# Designing an antibody against an Actinomycetes single-stranded DNA-binding protein

A glutamate in the target's last strand, flanked by a leucine and a lysine, lies where both chains of the antibody meet it. The rest of the site takes in a helix bearing neighbouring arginines, a patch of strand surface and the C-terminal tail. The target is a single-stranded DNA-binding protein from an Actinomycetes bacterium, and the binder is an antibody Fv. All structures and binding outcomes here are predictions, with no experimental measurements behind them.

Target: MHKAHVNLVDLIGEVSEVPTEVTLPSGEEIIEIRLAVAPTGSAKSSLDVTVREKSLMRRARGLKVGNTIAVQGELRRRFWKSRGSISTRLDIEADSLEKVG

Starting design: VH: EVQLQESGPSLVKPSQTLSLTCSVTGDSVTSGRWSWIRKFPGNKLEYMGYIDSSGGTYYHPSLKSRISITRDTSKNQHYLQLSSVTTEDTATYYCANTIRGYWGEGTLVTVSA VL: DIVLTQSPATLSVTPGDSVSLSCRASQSIDDWLHWYQQKSHESPRLLIKYADESLSGIPSRFSGSGSGTDFTLSINSVETEDFGMYFCQQSNSDPRTFGGGTKLEIK

Backbone model:
């Protein structure tokens, strides 16, 4: 029996730092957005959102500290070599960005 | 395939509350932002408001005292209520997820004595 | 509120003509501008999002350009199926707003 798999992240939060251009070890350029998320009744979290798609990167570059945004995306594990070993990081990869407010 | 369908009365009397339902298939009402938009005679569009993934709502300031957008996640529906209607509320009402390009077929609501 | 001014209000053309529809915002909205087509008795259809990104399945004769306050929807070689209303819509800030529309009609 085949069952549908789900990998979905849905966040609404505030941009807490100027989005950063990053060149990955592969040479790929991405944008990282630091998002402050403080749901009512929960502790504040600081989450990093990775933007790879070119049109989203253009919108990410235009974001300012204090903007509230809605992000939909996926959790993905990124791998790279670091000093002869494999390093890994769990990324929130954006599929969409939308201003709120 | 994602489909949205509005349902509700086509005729409402002045001072009554307009109540519409948006039934969503193919996507969850808890994912993204789900909106109500209306088109007046003369082709003017108004973005009335939305409900987001957290259940938070935004309402157009001109409607804020009269509008309510809610959802029922178990039925995968979201709802519009607009109180104290007048003939100026006569319009075609759409439910939508505008960023994803999903729109219902629209329902004409006439407010008339 | 951000006001979107569309011009012209009506554009009469012959199939095969190439046309440009204008949308001007009352303040900068960067590229948070979207274009819709609406034919008689149909729901709006999203053509272009974020000023210049075409949706899948939209004919290549439709293209968008602009940023900031001035935006253009271009239709290369208008086809008979293209006649109808065109609206711009901004998602830069609440309240979300639509332009007044441009009616594209046969000459």

Numbering is sequential along each chain and follows no antibody scheme. Binder residues are marked heavy or light, and all others belong to the target. Each mutant is made from and compared with the current lead, initially the starting design.

## Mutant 1

With heavy Arg33→Lys and light Ser93→His, Asp94→Ser and Arg96→Thr, the binder is predicted to hold the target far less firmly. In the lead, heavy Arg33 forms a salt bridge with Glu98 and, like light Arg96, hydrogen-bonds to the Lys99 backbone. Light Asp94 grips the terminal Gly101, which light Ser93 only grazes. The mutant has no reliable modelled position, so its contacts are unknown, but disturbing the hold on the target's tail is a plausible cause.

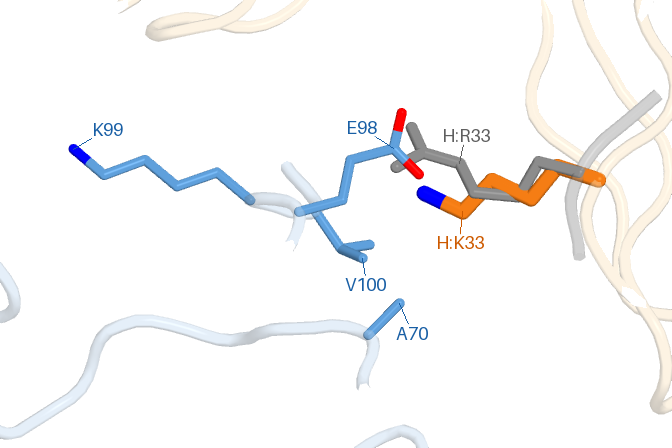
Heavy Arg33→Lys, laid onto the lead's pose, with the old side chain gray, the new one orange and target Glu98, Lys99 and Val100 blue. Here and below, any dashes link polar atoms that lie close in one sampled model; the text follows the consensus of the predictions, so the two can differ.

## Mutant 2

After heavy Ser31→Trp and Tyr50→His and light Glu53→Lys and Asp94→Gly, modelled binding moves sharply downward. Light Glu53 in CDR-L2 normally hydrogen-bonds to Ser55 and pairs with Arg58 and Arg59, which a lysine would be expected to repel. The other mutations alter residues facing Gln72, Val100 and Gly101. No dependable complex emerges, and the blame cannot be divided.

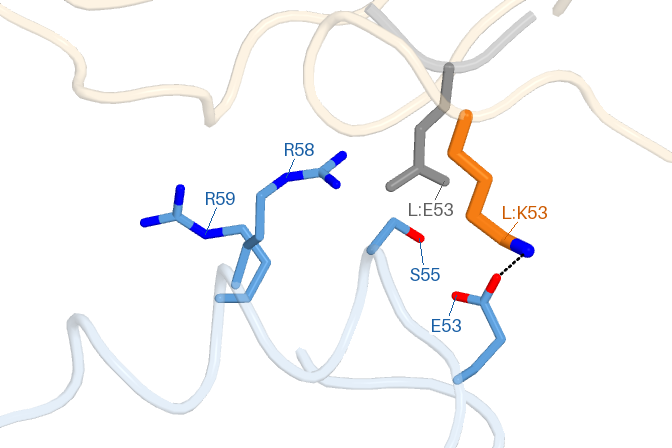
Light Glu53→Lys beside target Ser55, Arg58 and Arg59.

## Mutant 3

In the mutant combining heavy Gly32→Pro with light Asp31→Arg, Trp32→Leu and Asp52→Thr, predicted binding is far weaker than in the current lead. Light Asp31 and Asp52 both form salt bridges with Arg58 in the lead, and the mutations reverse one charge and remove the other. Light Trp32 rests against Arg59 and the last strand, while the heavy Gly32 backbone hydrogen-bonds to Asp10. The mutant cannot be placed reliably, and lost charge complementarity is only one possible reason.

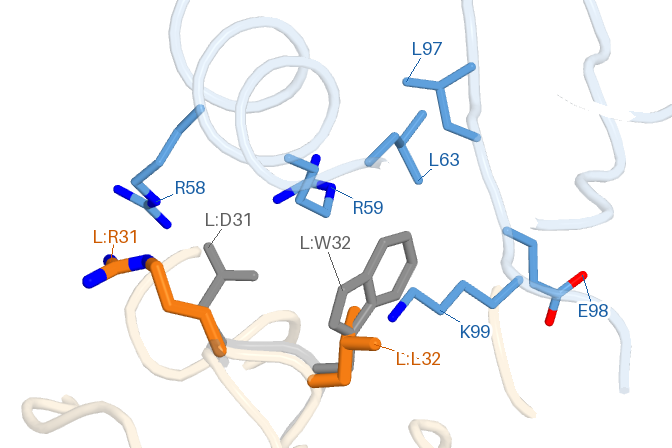
Light Trp32→Leu and Asp31→Arg, laid onto the lead's pose, near target Arg58, Arg59 and Leu97 to Lys99.

## Mutant 4

Per the model, light Asn92→Glu severely impairs recognition of the target. This CDR-L3 asparagine hydrogen-bonds to Lys99. A glutamate might seem a natural partner for lysine, yet no convincing pose results. The contacts do not explain why, though the added length or a negative charge near Glu98 could be responsible.

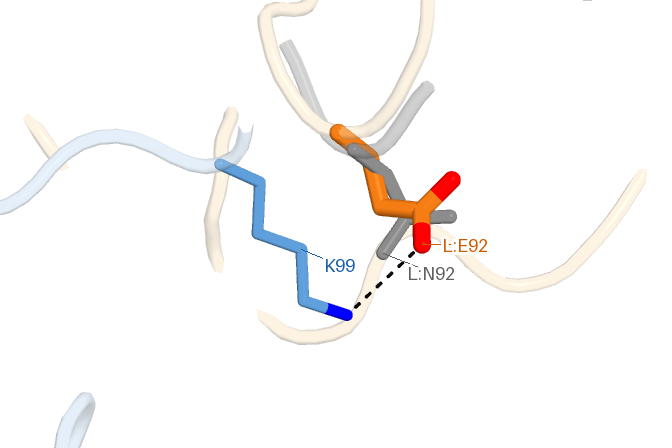
Light Asn92→Glu next to target Lys99.

## Mutant 5

Light Asp94→Gly reads as a large loss for predicted binding. The aspartate lies against Gly101 and hydrogen-bonds to it through both side chain and backbone. With glycine, the binder's placement becomes uncertain. Removing the side chain probably takes away a surface for the target's tail to rest on, and may also loosen CDR-L3.

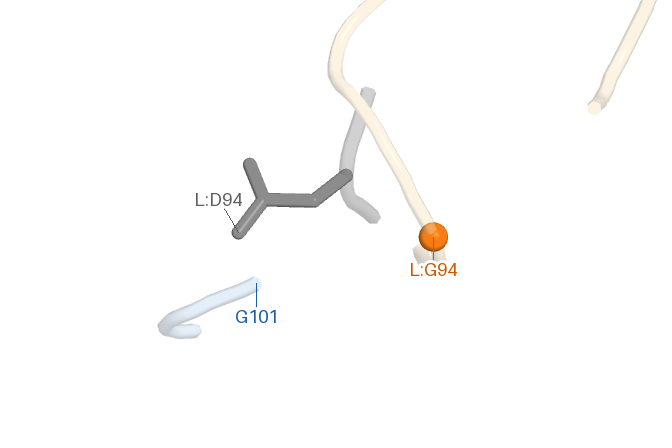
Light Asp94→Gly at target Gly101.

## Mutant 6

The mutation is heavy Asp52→Val, and the predicted hold on the target is tighter. Both side chains sit against Ile12 from CDR-H2, but valine offers it a nonpolar surface, which likely avoids the cost of burying a carboxylate. Elsewhere, heavy Tyr50 gains a hydrogen bond to the Gly101 backbone, while packing is lost between heavy Arg33 and Glu98 and between light Trp32 and Leu97. This mutant becomes the current lead.

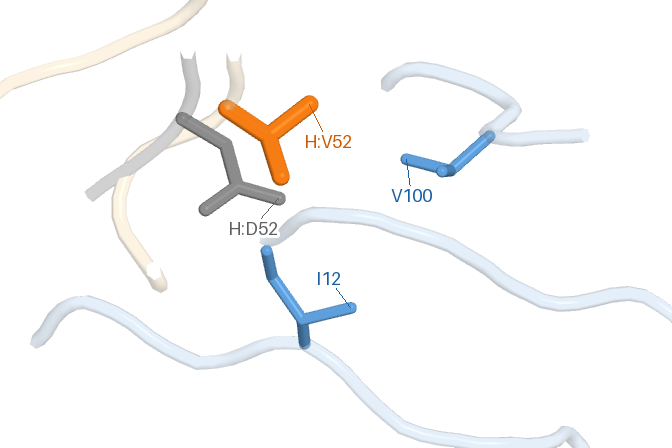
Heavy Asp52→Val with target Ile12 and Val100.

## Mutant 7

With heavy Ser53→Glu and Ser54→Thr and light Asp31→Tyr and Tyr50→Leu, the binder is expected to hold the target much less firmly. Both heavy serines skim Ile12, and a glutamate at heavy 53 would bring like charge toward Asp10. The light mutations remove an acidic partner of Arg58 and the ring lying against Arg59. With no trustworthy pose, any of these could be responsible.

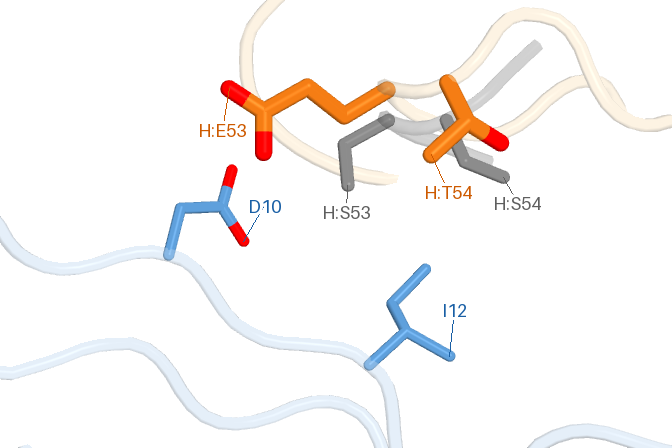
Heavy Ser53→Glu and Ser54→Thr, laid onto the lead's pose, near target Asp10 and Ile12.

## Mutant 8

After heavy Ser31→Leu, modelled binding moves neither appreciably up nor down. This CDR-H1 position gives up a hydrogen bond to Gln72 and instead leans on Leu8 and Asp10. The new packing seems to offset the lost polar contact, and the lead keeps its serine.

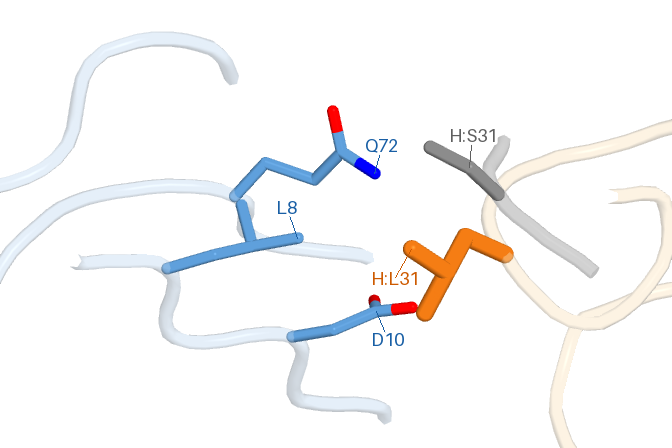
Heavy Ser31→Leu among target Leu8, Asp10 and Gln72.

## Mutant 9

In the heavy Tyr50→Trp mutant, computed binding is far weaker than in the current lead. The CDR-H2 tyrosine hydrogen-bonds to the Gly101 backbone, whereas the mutant finds no settled position. Tryptophan lacks the hydroxyl, and its larger ring may crowd the target's tail.

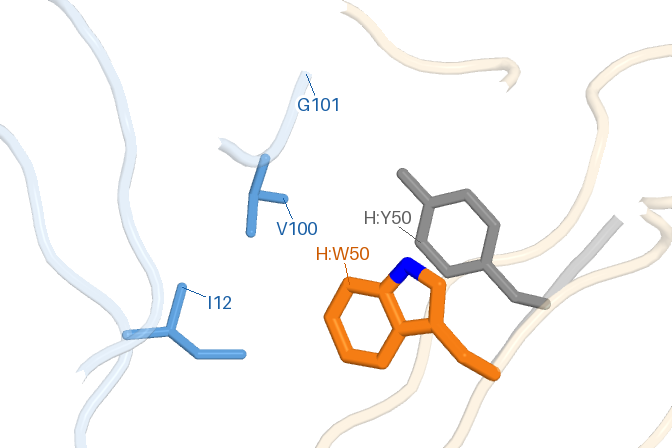
Heavy Tyr50→Trp near target Ile12, Val100 and Gly101.

## Mutant 10

Per the model, heavy Arg33→Ile enhances recognition of the target. The arginine's salt bridge to Glu98 and hydrogen bond to the Lys99 backbone give way to simple packing against Glu98. Heavy Tyr50 gains contact with Val100, and light Asp94 loses its backbone-to-backbone bond with Gly101.

A salt bridge must repay the cost of stripping water from its charges and fixing a long side chain in place. The compact isoleucine may fill this spot more cheaply. It is carried forward into the new lead.

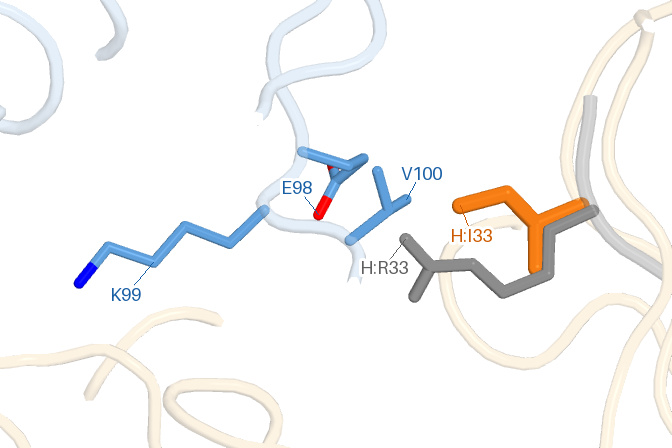
Heavy Arg33→Ile against target Glu98, Lys99 and Val100.

## Mutant 11

Light Tyr50→Arg amounts to a major loss for predicted binding. This CDR-L2 tyrosine lies against Arg59, hydrogen-bonds to Glu98 and reaches Arg58 through its own backbone. The mutant yields no credible complex. A likely reason is that it replaces an aromatic surface with positive charge beside an already positive helix.

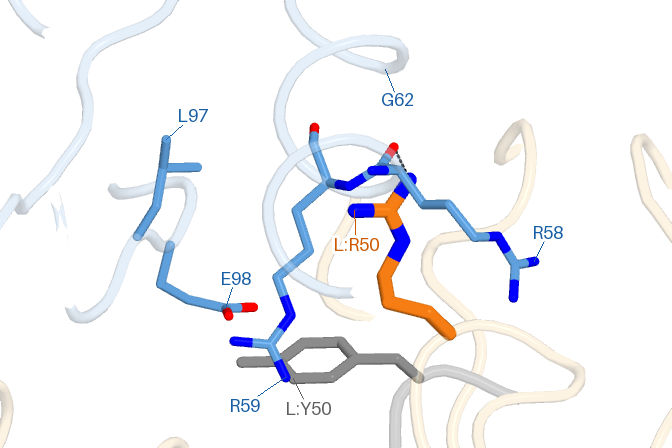
Light Tyr50→Arg with target Arg58, Arg59, Leu97 and Glu98.

## Mutant 12

The mutations are heavy Ser31→Leu and Ile99→Ala and light Ala51→Val and Asp94→Phe, and the predicted hold is tighter. Heavy Leu31 again trades Gln72 for Leu8 and Asp10, and the smaller heavy Ala99 still touches Glu98. Light Phe94 covers Gly101 without the aspartate's hydrogen bond, while light 51 makes no steady contact before or after.

Light Arg96 gains a salt bridge to Glu98 as light Tyr50 loses its hydrogen bond there. Heavy Val52 takes over from heavy Tyr50 against Val100, and light Glu53 settles against Ser55. No single mutation can be credited, although heavy Leu31 was neutral alone in an earlier lead. All four are carried forward.

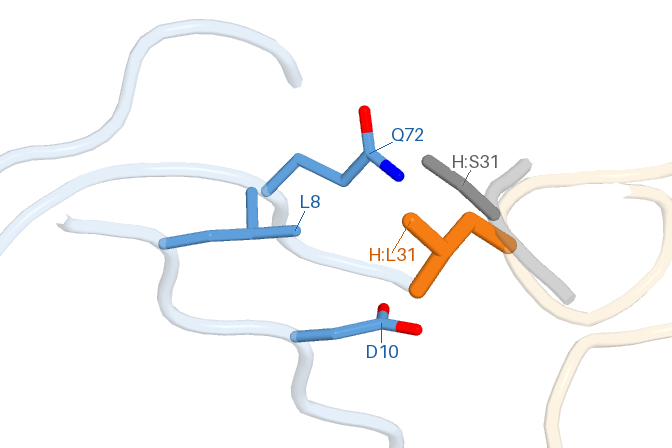
Heavy Ser31→Leu facing target Leu8, Asp10 and Gln72.

## Mutant 13

With light Asp30→His, the binder is predicted to hold the target about as firmly. The CDR-L1 aspartate only brushes Gly62 and Lys64, whereas histidine rests on Gly62. Heavy Tyr50 shifts its hydrogen bond from the Gly101 backbone to that of Val100, where it also packs in place of heavy Val52. Extra contact at this edge appears to add little, and the lead is unchanged.

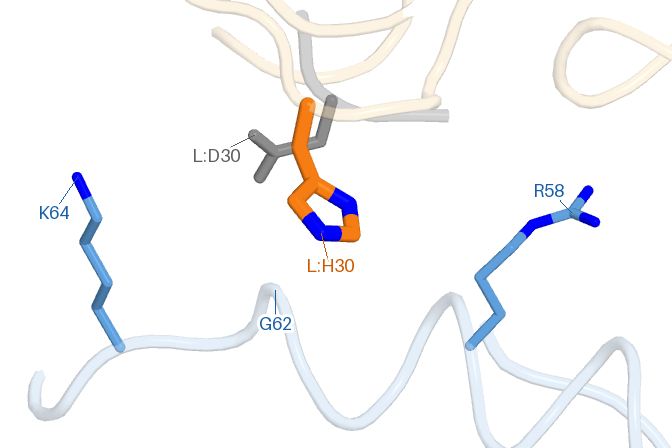
Light Asp30→His near target Arg58, Gly62 and Lys64.

## Mutant 14

After heavy Ser54→Val and light Tyr50→Glu, Asp52→Gln and Arg96→Trp, modelled binding falls steeply. Heavy Ser54 hardly reaches Ile12, but the light residues are closely engaged. Their mutations remove the ring against Arg59 and the charges that pair with Arg58 and Glu98. These losses could account for the result, but there is no reliable pose to confirm it.

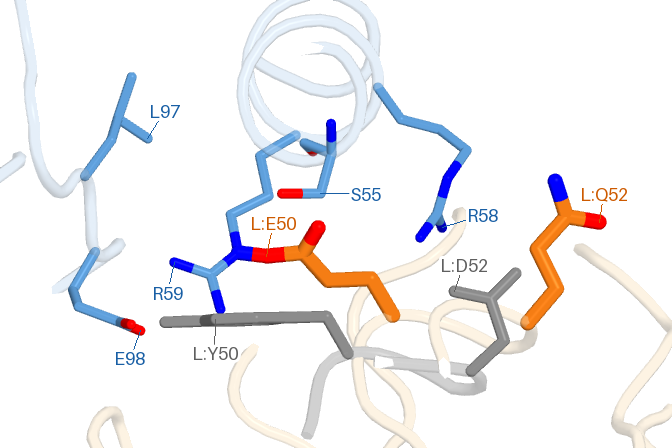
Light Tyr50→Glu and Asp52→Gln beside target Arg58, Arg59, Leu97 and Glu98.

## Mutant 15

In the mutant with heavy Ile33→Asn and Tyr50→Leu and light Asp30→Asn and Tyr50→Trp, predicted binding is much weaker than in the current lead. Heavy Asn33 adds a hydrogen bond to Glu98, and light Asn30 meets Gly62. However, heavy Leu50 loses the bond to Gly101, and light Trp50 stays against Arg59 without the hydrogen bonds to Arg58 and Leu97. Heavy Leu31 also leaves Leu8 and Asp10, and heavy Arg100 releases Gln72. Losing the tyrosines is a reasonable suspect, given mutants 9 and 11, but is not isolated here.

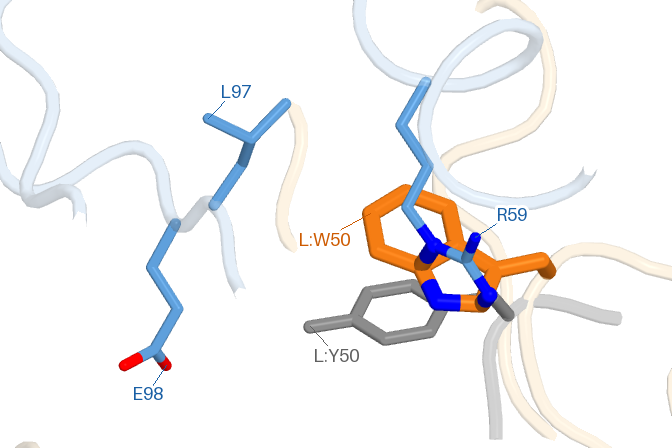
Light Tyr50→Trp with target Arg59, Leu97 and Glu98.

## Mutant 16

Per the model, heavy Gly32→His with light Trp32→Val, Asp52→Glu and Phe94→Ser greatly impairs recognition of the target. Heavy His32 gains a hydrogen bond to Gln72, and light Glu52 preserves the salt bridge to Arg58. Light Val32 and Ser94, however, scarcely reach Lys99 and Gly101, which the aromatic rings had covered. Heavy Tyr50 and Tyr58 also let go of Gly101, and light Lys49 comes close to the like-charged Arg59. A poorer grip on the tail may contribute, as may that repulsion.

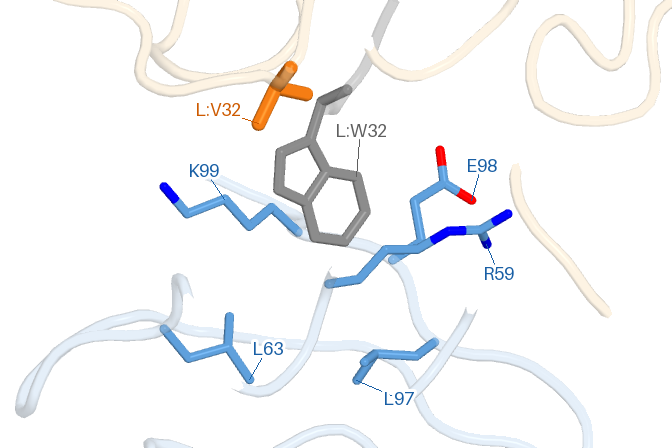
Light Trp32→Val near target Arg59, Leu63 and Leu97 to Lys99.

## Mutant 17

Light Trp32→Pro is essentially a non-event for predicted binding. The tryptophan spans Arg59, Leu97, Glu98 and Lys99, while proline merely grazes Lys99. Light Asp30 gains contact with Gly62, heavy Leu31 leaves Asp10, and heavy Tyr50 moves from Gly101 to replace heavy Val52 against Val100.

The contacts do not explain why so much packing is dispensable, but the result cautions against blaming light 32 for mutants 3 and 16. The lead keeps its tryptophan.

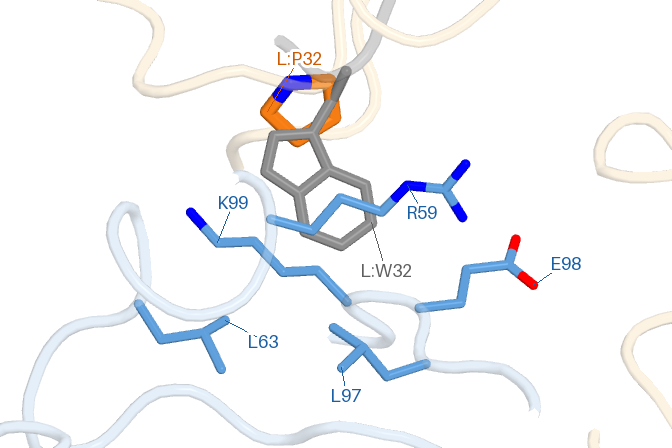
Light Trp32→Pro near target Arg59, Leu63 and Leu97 to Lys99.

## The final design

The best design overall is mutant 12, which carries heavy Ser31→Leu, Arg33→Ile, Asp52→Val and Ile99→Ala and light Ala51→Val and Asp94→Phe. It is predicted to bind far better than the starting design, and its interface is modelled with confidence.

Final design: VH: EVQLQESGPSLVKPSQTLSLTCSVTGDSVTLGIWSWIRKFPGNKLEYMGYIVSSGGTYYHPSLKSRISITRDTSKNQHYLQLSSVTTEDTATYYCANTARGYWGEGTLVTVSA VL: DIVLTQSPATLSVTPGDSVSLSCRASQSIDDWLHWYQQKSHESPRLLIKYVDESLSGIPSRFSGSGSGTDFTLSINSVETEDFGMYFCQQSNSFPRTFGGGTKLEIK

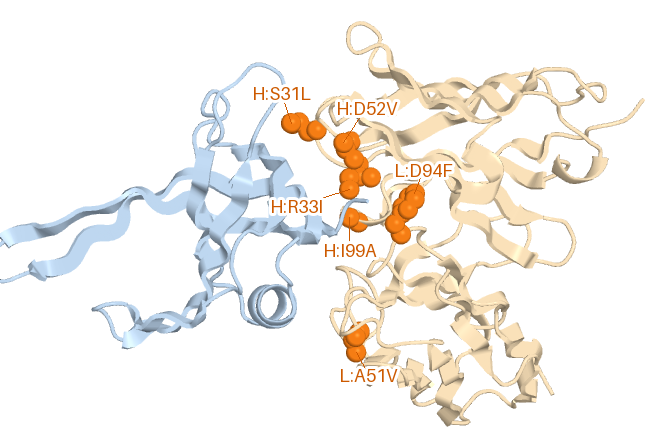
The whole final complex, with the target pale blue, the binder pale orange and side chains that differ from the start as orange spheres.

## What this target wants from a binder

The predictions favor compact nonpolar side chains over the target's strands. Valine at heavy 52, against Ile12, and isoleucine at heavy 33, against Glu98, each improve on a charged residue when tried alone. In the final model, Glu98 takes its charge partner from light Arg96.

At the helix, the favored designs keep acidic residues at light 31, 52 and 53 for Arg58 and Arg59, although these are only varied in combination. They also keep tyrosine at light 50, where arginine alone sharply reduces predicted binding.

Along the tail, the predictions favor heavy Tyr50, light Asn92 and a side chain at light 94 that can rest against Gly101, as aspartate and phenylalanine do. They argue against tryptophan at heavy 50, glutamate at light 92 and glycine at light 94.

Heavy 31, light 30 and even the broadly packed light 32 each tolerate the single mutation tried, so the predictions leave the most room for variation there.